Interviewer: The target is large ribosomal subunit protein uL29 from Mycoplasmatota: MVFKDLKTKSVEELQKLVNDLKAELLTLRFKNRTGQLDQSHKINAVKKDIARALTALVQLKGDK

The starting antibody Fv, numbered sequentially along its heavy chain (HC) and light chain (LC), is: VH: QVELVQSGAEVKKPGESLKISCKGSGYSFAFSFVGWVRQAPGKGLEWMGIIDPAESLTRYSPSFQGQVTISADKSISTAYLQWSSLKASDTAMYYCATTLRFSPALGYWGQGTLVTVSS VL: DIALTQPASVSGSPGQSITISCTGTSSDLEKSNSISWYQQHPGKAPKLMIYDVSKRPSGVSNRFSGSKSGNTASLTISGLQAEDEADYYCSSSGSDGTTGVFGGGTKLTVL

Folding the sequences together gives this model.
Amino acid sequence: MVFKDLKTKSVEELQKLVNDLKAELLTLRFKNRTGQLDQSHKINAVKKDIARALTALVQLKGDK
Amino acid sequence: QVELVQSGAEVKKPGESLKISCKGSGYSFAFSFVGWVRQAPGKGLEWMGIIDPAESLTRYSPSFQGQVTISADKSISTAYLQWSSLKASDTAMYYCATTLRFSPALGYWGQGTLVTVSS
Amino acid sequence: DIALTQPASVSGSPGQSITISCTGTSSDLEKSNSISWYQQHPGKAPKLMIYDVSKRPSGVSNRFSGSKSGNTASLTISGLQAEDEADYYCSSSGSDGTTGVFGGGTKLTVL
């Protein structure tokens, strides 16, 4: 996921993306805790994508 | 020894807000998920949702999505369940429970908080 | 949504063995290793009796055992005692471990 692709999204699309990524993160953290996650690097990747999507949201909403 | 202590019983009117608490001790709160379970009078157990306190990540049962808010303050080892506007149908016993360390099973349960919502 | 079906009630005499079933819709339980059983006496919080299909927490009698075959989980209570009279719930977290559901519960009566 790249920041430039996020710039073309609406506020509603970005909020949905954040919600979906947070749901994915919860699942990944649960699997990691129980020893069922083979690819722990996915947790950090999803966290970074959440941060990028939230930054894009703030920039769109920052037009007072 | 793990212990979960819930806030006391509540008597409320429809339309009022409410936040009940569940304080954990005897374990690392940030490394256990906390679930909330509802039991209406004379009825079975209903899974409401779960929180990962370390990341403040929640998941709700579809029946409760948008009806309640689950939150946590890991600095005081406390999870919360809250309503912005109570309904009479919210009358129930509410349990918090924490997962086992290596299983999603709800191994340790609070004593319950009875919430009564009536005119 | 996942649904778990339990018989409404079962009964047995002291000393007998009884089994309580828990059947999922489609293949929900067949693929899940996150199946648990809870005992609830009137007016009390539920107590975890079995987790991960067949494991007993510390302090739970070995009279309680759990198993799974296909899409049906089972709780077996051997050497039935009067204090086993309670409500019993199965639960699953699905294959992803984060989507919880309870069965409707089974009232065990000891005659």

Designer: Every structure and change in binding here is computed, not measured.

Interviewer: What does HC S103G do in CDR-H3?

Designer: Predicted binding is essentially unchanged, so serine stays. It only grazes target Thr34, and glycine brushes Phe30, Arg33 and Thr34. The HC Arg101 backbone gains a hydrogen bond to target Arg33, without evident benefit.

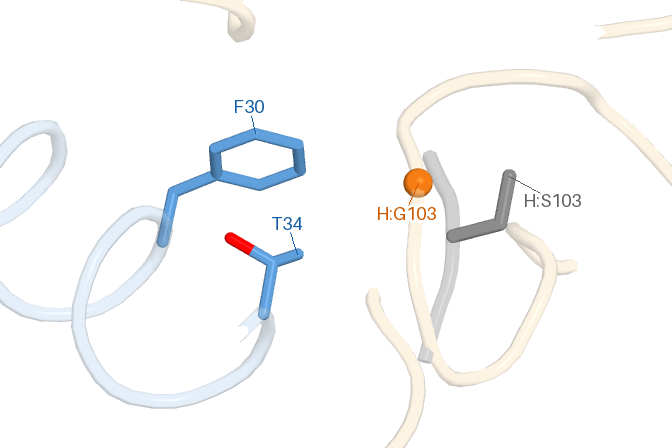
HC S103G near target Phe30 and Thr34, with the old side chain gray, the new residue orange and target residues blue. Dashes in these pictures mark polar contacts in a single prediction; the description keeps to bonds found in a majority of the models.

Interviewer: And HC F31Y, in CDR-H1?

Designer: It ranks about level and is not kept. Both residues hydrogen-bond to target Arg33 through their backbone, which may explain why the added hydroxyl matters little.

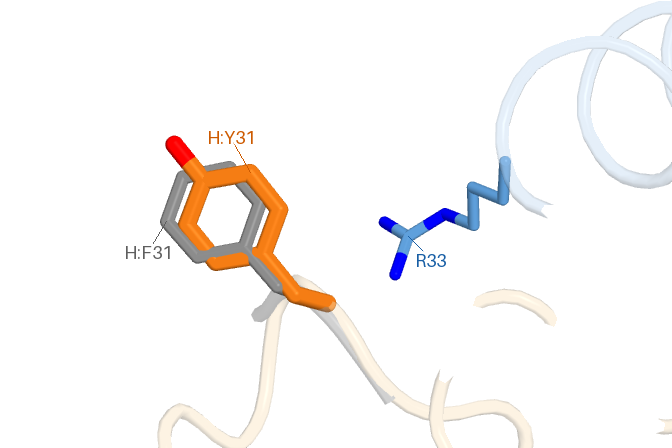
HC F31Y beside target Arg33.

Interviewer: How does HC L57F fare in CDR-H2?

Designer: This candidate ranks lower. Leucine rests against Lys22, Leu25 and Leu26 on a target helix. Phenylalanine cannot be placed reliably, so crowding by its ring is only a possibility.

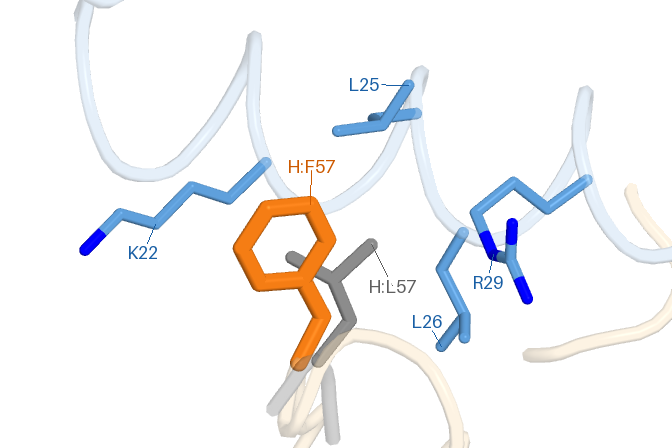
HC L57F with target Lys22, Leu25, Leu26 and Arg29.

Interviewer: What about nearby HC E55D?

Designer: Predicted binding is weaker. Glutamate lies against target Arg29 and forms a salt bridge with target Lys47. Aspartate keeps the charge but may lack the reach, though its placement is uncertain.

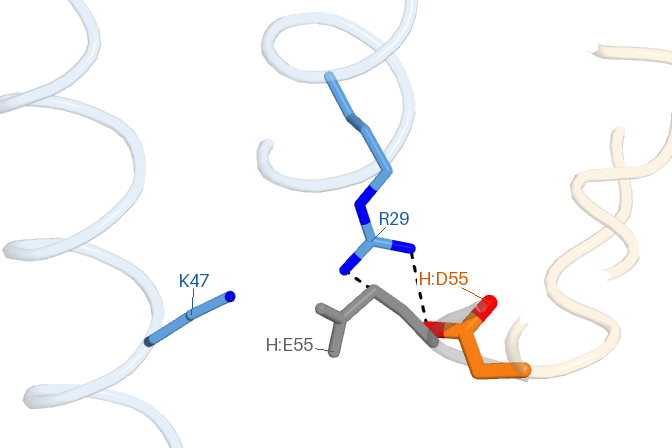
HC E55D with target Arg29 and Lys47.

Interviewer: And HC L57I?

Designer: It is a poorer predicted binder, with no dependable geometry. Since isoleucine and phenylalanine are both hydrophobic, the patch at target Lys22, Leu25 and Leu26 seems to prefer leucine's particular shape.

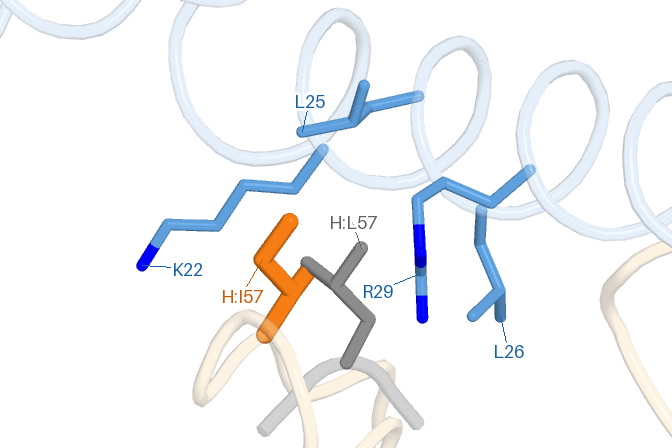
HC L57I with target Lys22, Leu25, Leu26 and Arg29.

Interviewer: What happens with HC F102T in CDR-H3?

Designer: The ranking hardly moves, and the starting design stands. Phenylalanine only skims target Arg33 and Thr34, and threonine skims Thr34, so the ring apparently contributes little.

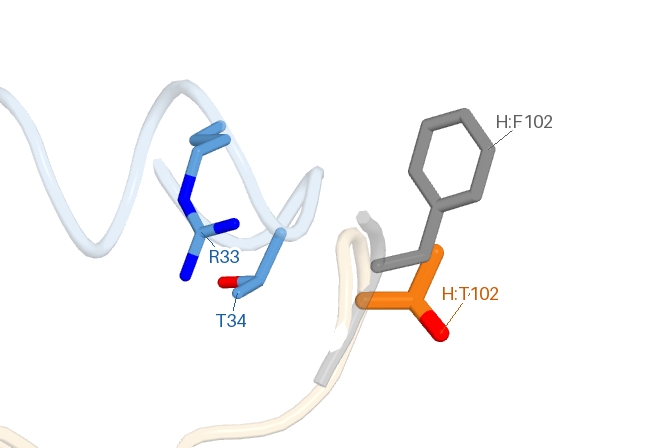
HC F102T near target Arg33 and Thr34.

Interviewer: Suppose HC F33Y and HC P104N come together?

Designer: The pair is predicted to bind worse. HC Phe33 sits against target Leu26, Phe30 and Arg33, and HC Pro104 also meets Phe30. Added polarity may suit this largely hydrophobic patch poorly, but the new arrangement is uncertain and neither substitution can be blamed alone.

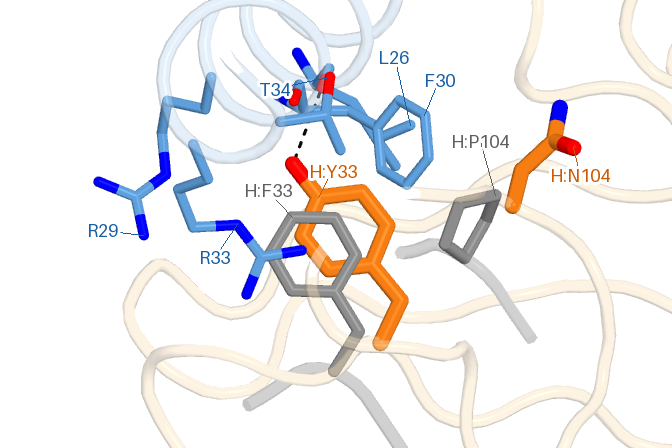
HC F33Y and HC P104N with target Leu26, Arg29, Phe30, Arg33 and Thr34.

Interviewer: And HC R59S with LC D96T?

Designer: That candidate ranks lower. HC Arg59 hydrogen-bonds to target Thr27 and the Ala23 backbone while leaning on Leu26, and LC Asp96 rests against Thr27. Serine is probably too short to replace arginine, but the new contacts are unclear and the effects inseparable.

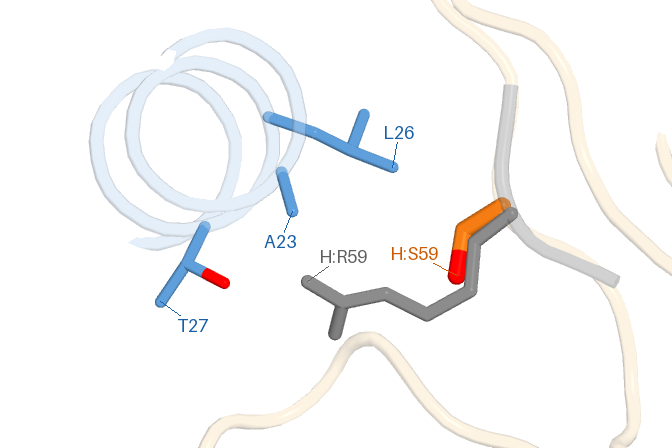
HC R59S, laid onto the earlier design's pose, with target Ala23, Leu26 and Thr27.

Interviewer: What does LC S95I do in CDR-L3?

Designer: Predicted binding stays similar, so it is dropped. Serine scarcely reaches target Lys31, and isoleucine finds no lasting contact, suggesting a peripheral position.

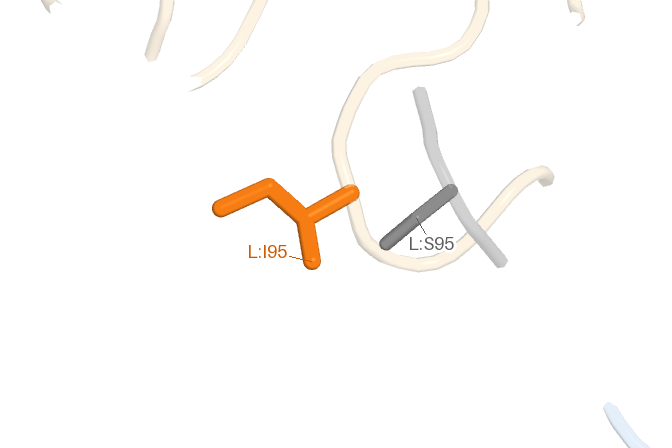
A close-up of LC S95I.

Interviewer: How about HC F102V?

Designer: It ranks about the same, leaving the start as the best design so far. Like threonine, valine gives up the faint contact with target Arg33 and just brushes Thr34.

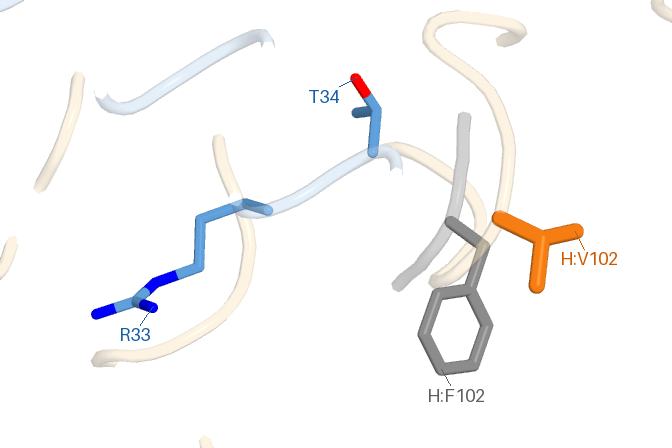
HC F102V near target Arg33 and Thr34.

Interviewer: And HC P104F?

Designer: It is expected to bind about equally well, and proline stays. Either ring lies against target Phe30, so nonpolar contact may be what counts. Elsewhere, LC Thr98 loses its packing against target Leu26.

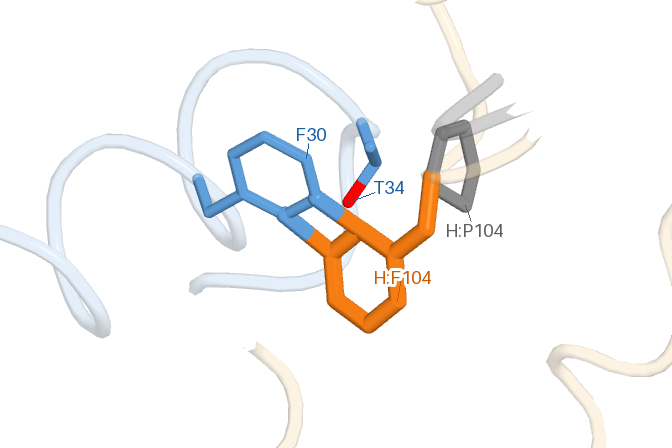
HC P104F with target Phe30 and Thr34.

Interviewer: What comes of HC F102G?

Designer: It ranks higher and becomes the best design so far. Phenylalanine's glancing contacts give way to a backbone-to-backbone hydrogen bond with target Arg33. Since threonine and valine bring no gain, glycine's flexibility plausibly lets the loop settle closer. New packing also joins HC Phe31 to target Arg33, HC Ile50 to target Phe30, and HC Glu55 to target Leu25.

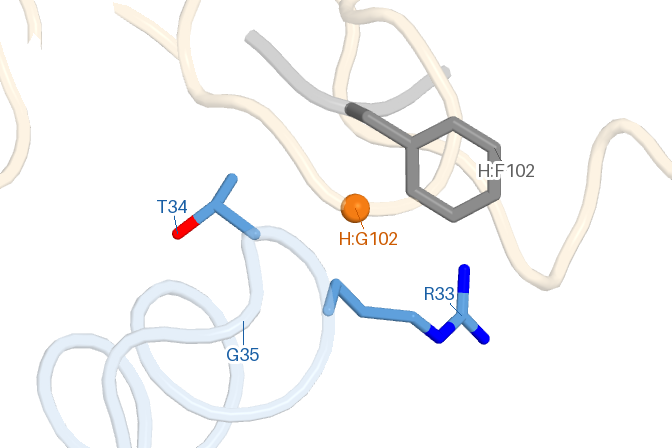
HC F102G with target Arg33, Thr34 and Gly35.

Interviewer: On that background, what about HC R59Y?

Designer: Predicted binding is far weaker, so arginine stays. Tyrosine has no trustworthy placement, but its rigid ring probably cannot reproduce arginine's hydrogen bonds to target Thr27 and the Ala23 backbone.

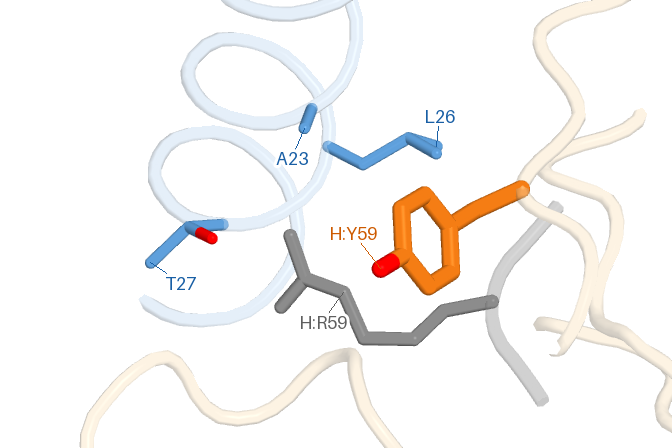
HC R59Y with target Ala23, Leu26 and Thr27.

Interviewer: And LC T98V, in CDR-L3?

Designer: This is a better predicted binder, and it carries forward. Threonine contacts target Leu26, Thr27 and Phe30, while valine keeps Thr27 and Phe30. Exchanging a hydroxyl for a methyl may suit that aromatic neighbor. The backbones of HC Ser103 and target Thr34 also gain a hydrogen bond, although HC Glu55 loses its packing against target Leu25.

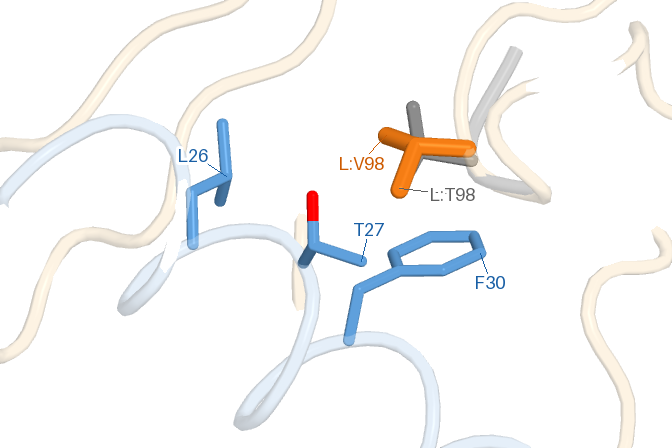
LC T98V with target Leu26, Thr27 and Phe30.

Interviewer: What does HC F31I change?

Designer: The ranking holds steady, and it is not adopted. Isoleucine preserves both the backbone hydrogen bond and the packing with target Arg33, so an aromatic ring seems unnecessary.

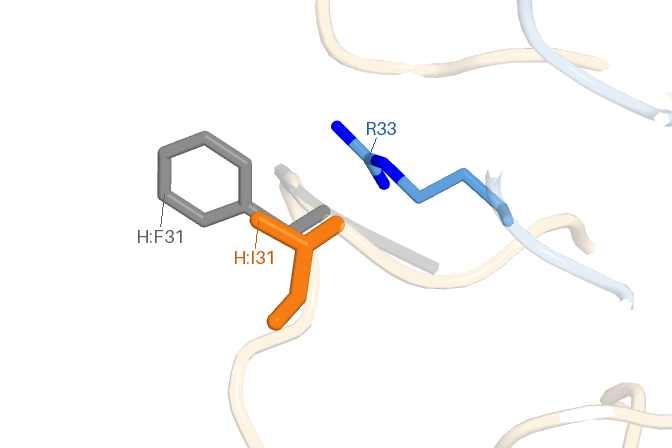
HC F31I beside target Arg33.

Interviewer: How about HC F31M with LC S93L?

Designer: Predicted binding is stronger, and both join the best design so far. Methionine keeps phenylalanine's interactions with target Arg33. LC Ser93 has no persistent target contact, whereas leucine lightly touches target Phe30 and Gln36. These contacts do not clearly explain the gain, and neither substitution can take sole credit.

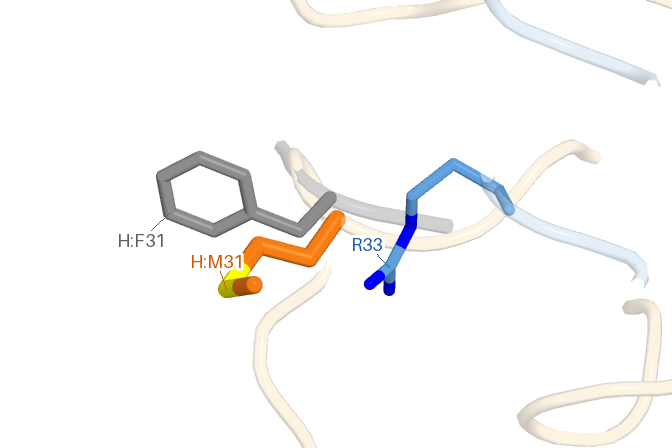
HC F31M beside target Arg33.

Interviewer: And HC F33D with HC G102Q?

Designer: The candidate ranks far lower and is set aside. HC Phe33 now packs against target Leu26, Arg29, Phe30 and Arg33, a surface that small, charged aspartate is unlikely to cover. Glutamine may also disturb the backbone bond between HC Gly102 and target Arg33. With no reliable structure, either or both could be responsible.

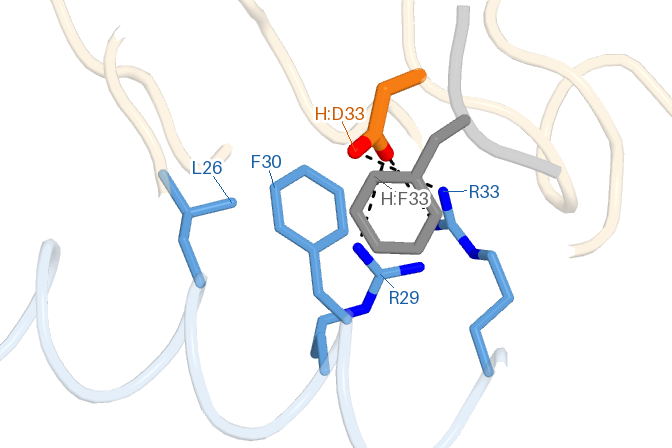
HC F33D with target Leu26, Arg29, Phe30 and Arg33.

Interviewer: What about HC S32D with LC D96W?

Designer: It is expected to be a much weaker binder, so neither stays. At HC position 32, a faint contact with target Arg33 becomes a salt bridge. However, tryptophan loses LC Asp96's light contacts with target Thr27 and Lys31, and the LC Gly97 backbone loses its hydrogen bond to target Gln36. A disturbed CDR-L3 might outweigh the salt bridge, but the substitutions cannot be judged separately.

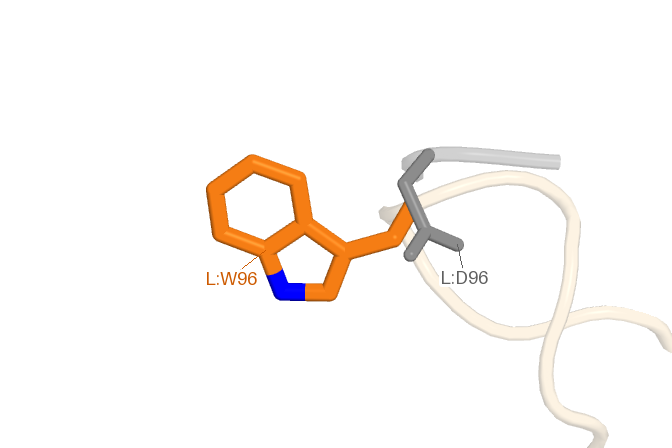
A close-up of LC D96W.

Interviewer: Which design is best overall?

Designer: The one carrying HC F31M, HC F102G, LC S93L and LC T98V, which ranks far higher than the start: VH: QVELVQSGAEVKKPGESLKISCKGSGYSFAMSFVGWVRQAPGKGLEWMGIIDPAESLTRYSPSFQGQVTISADKSISTAYLQWSSLKASDTAMYYCATTLRGSPALGYWGQGTLVTVSS VL: DIALTQPASVSGSPGQSITISCTGTSSDLEKSNSISWYQQHPGKAPKLMIYDVSKRPSGVSNRFSGSKSGNTASLTISGLQAEDEADYYCSSLGSDGVTGVFGGGTKLTVL

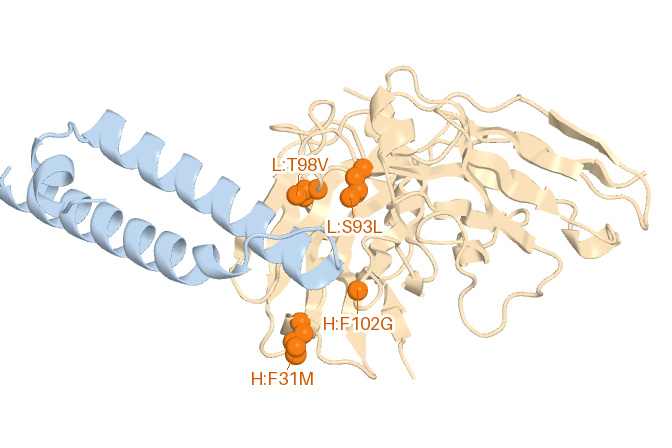
The final complex, with the target pale blue, the binder pale orange and side chains that differ from the start as orange spheres.

Interviewer: What does this target want from a binder?

Designer: The predictions favor nonpolar cover over the helical face around target Leu26 and Phe30, supplied by HC Phe33, Ile50, Leu57 and Pro104 and by LC Val98. Alongside it, they favor HC Asp52 and Glu55 pairing with target Arg29 and Lys47, respectively, and HC Arg59 hydrogen-bonding to target Ala23 and Thr27.

Where the helix ends, the modelled binder relies on backbone hydrogen bonds: HC Met31 and Gly102 to target Arg33, HC Ser103 to target Thr34, and LC Gly97 to target Gln36. Glycine is favored at HC position 102, while HC position 31 accepts several sizeable, mostly nonpolar side chains.

The predictions argue against reshaping HC Leu57, shortening HC Glu55 or replacing HC Arg59. More tentatively, because the evidence comes from paired substitutions, they also disfavor making HC Phe33 more polar or replacing LC Asp96.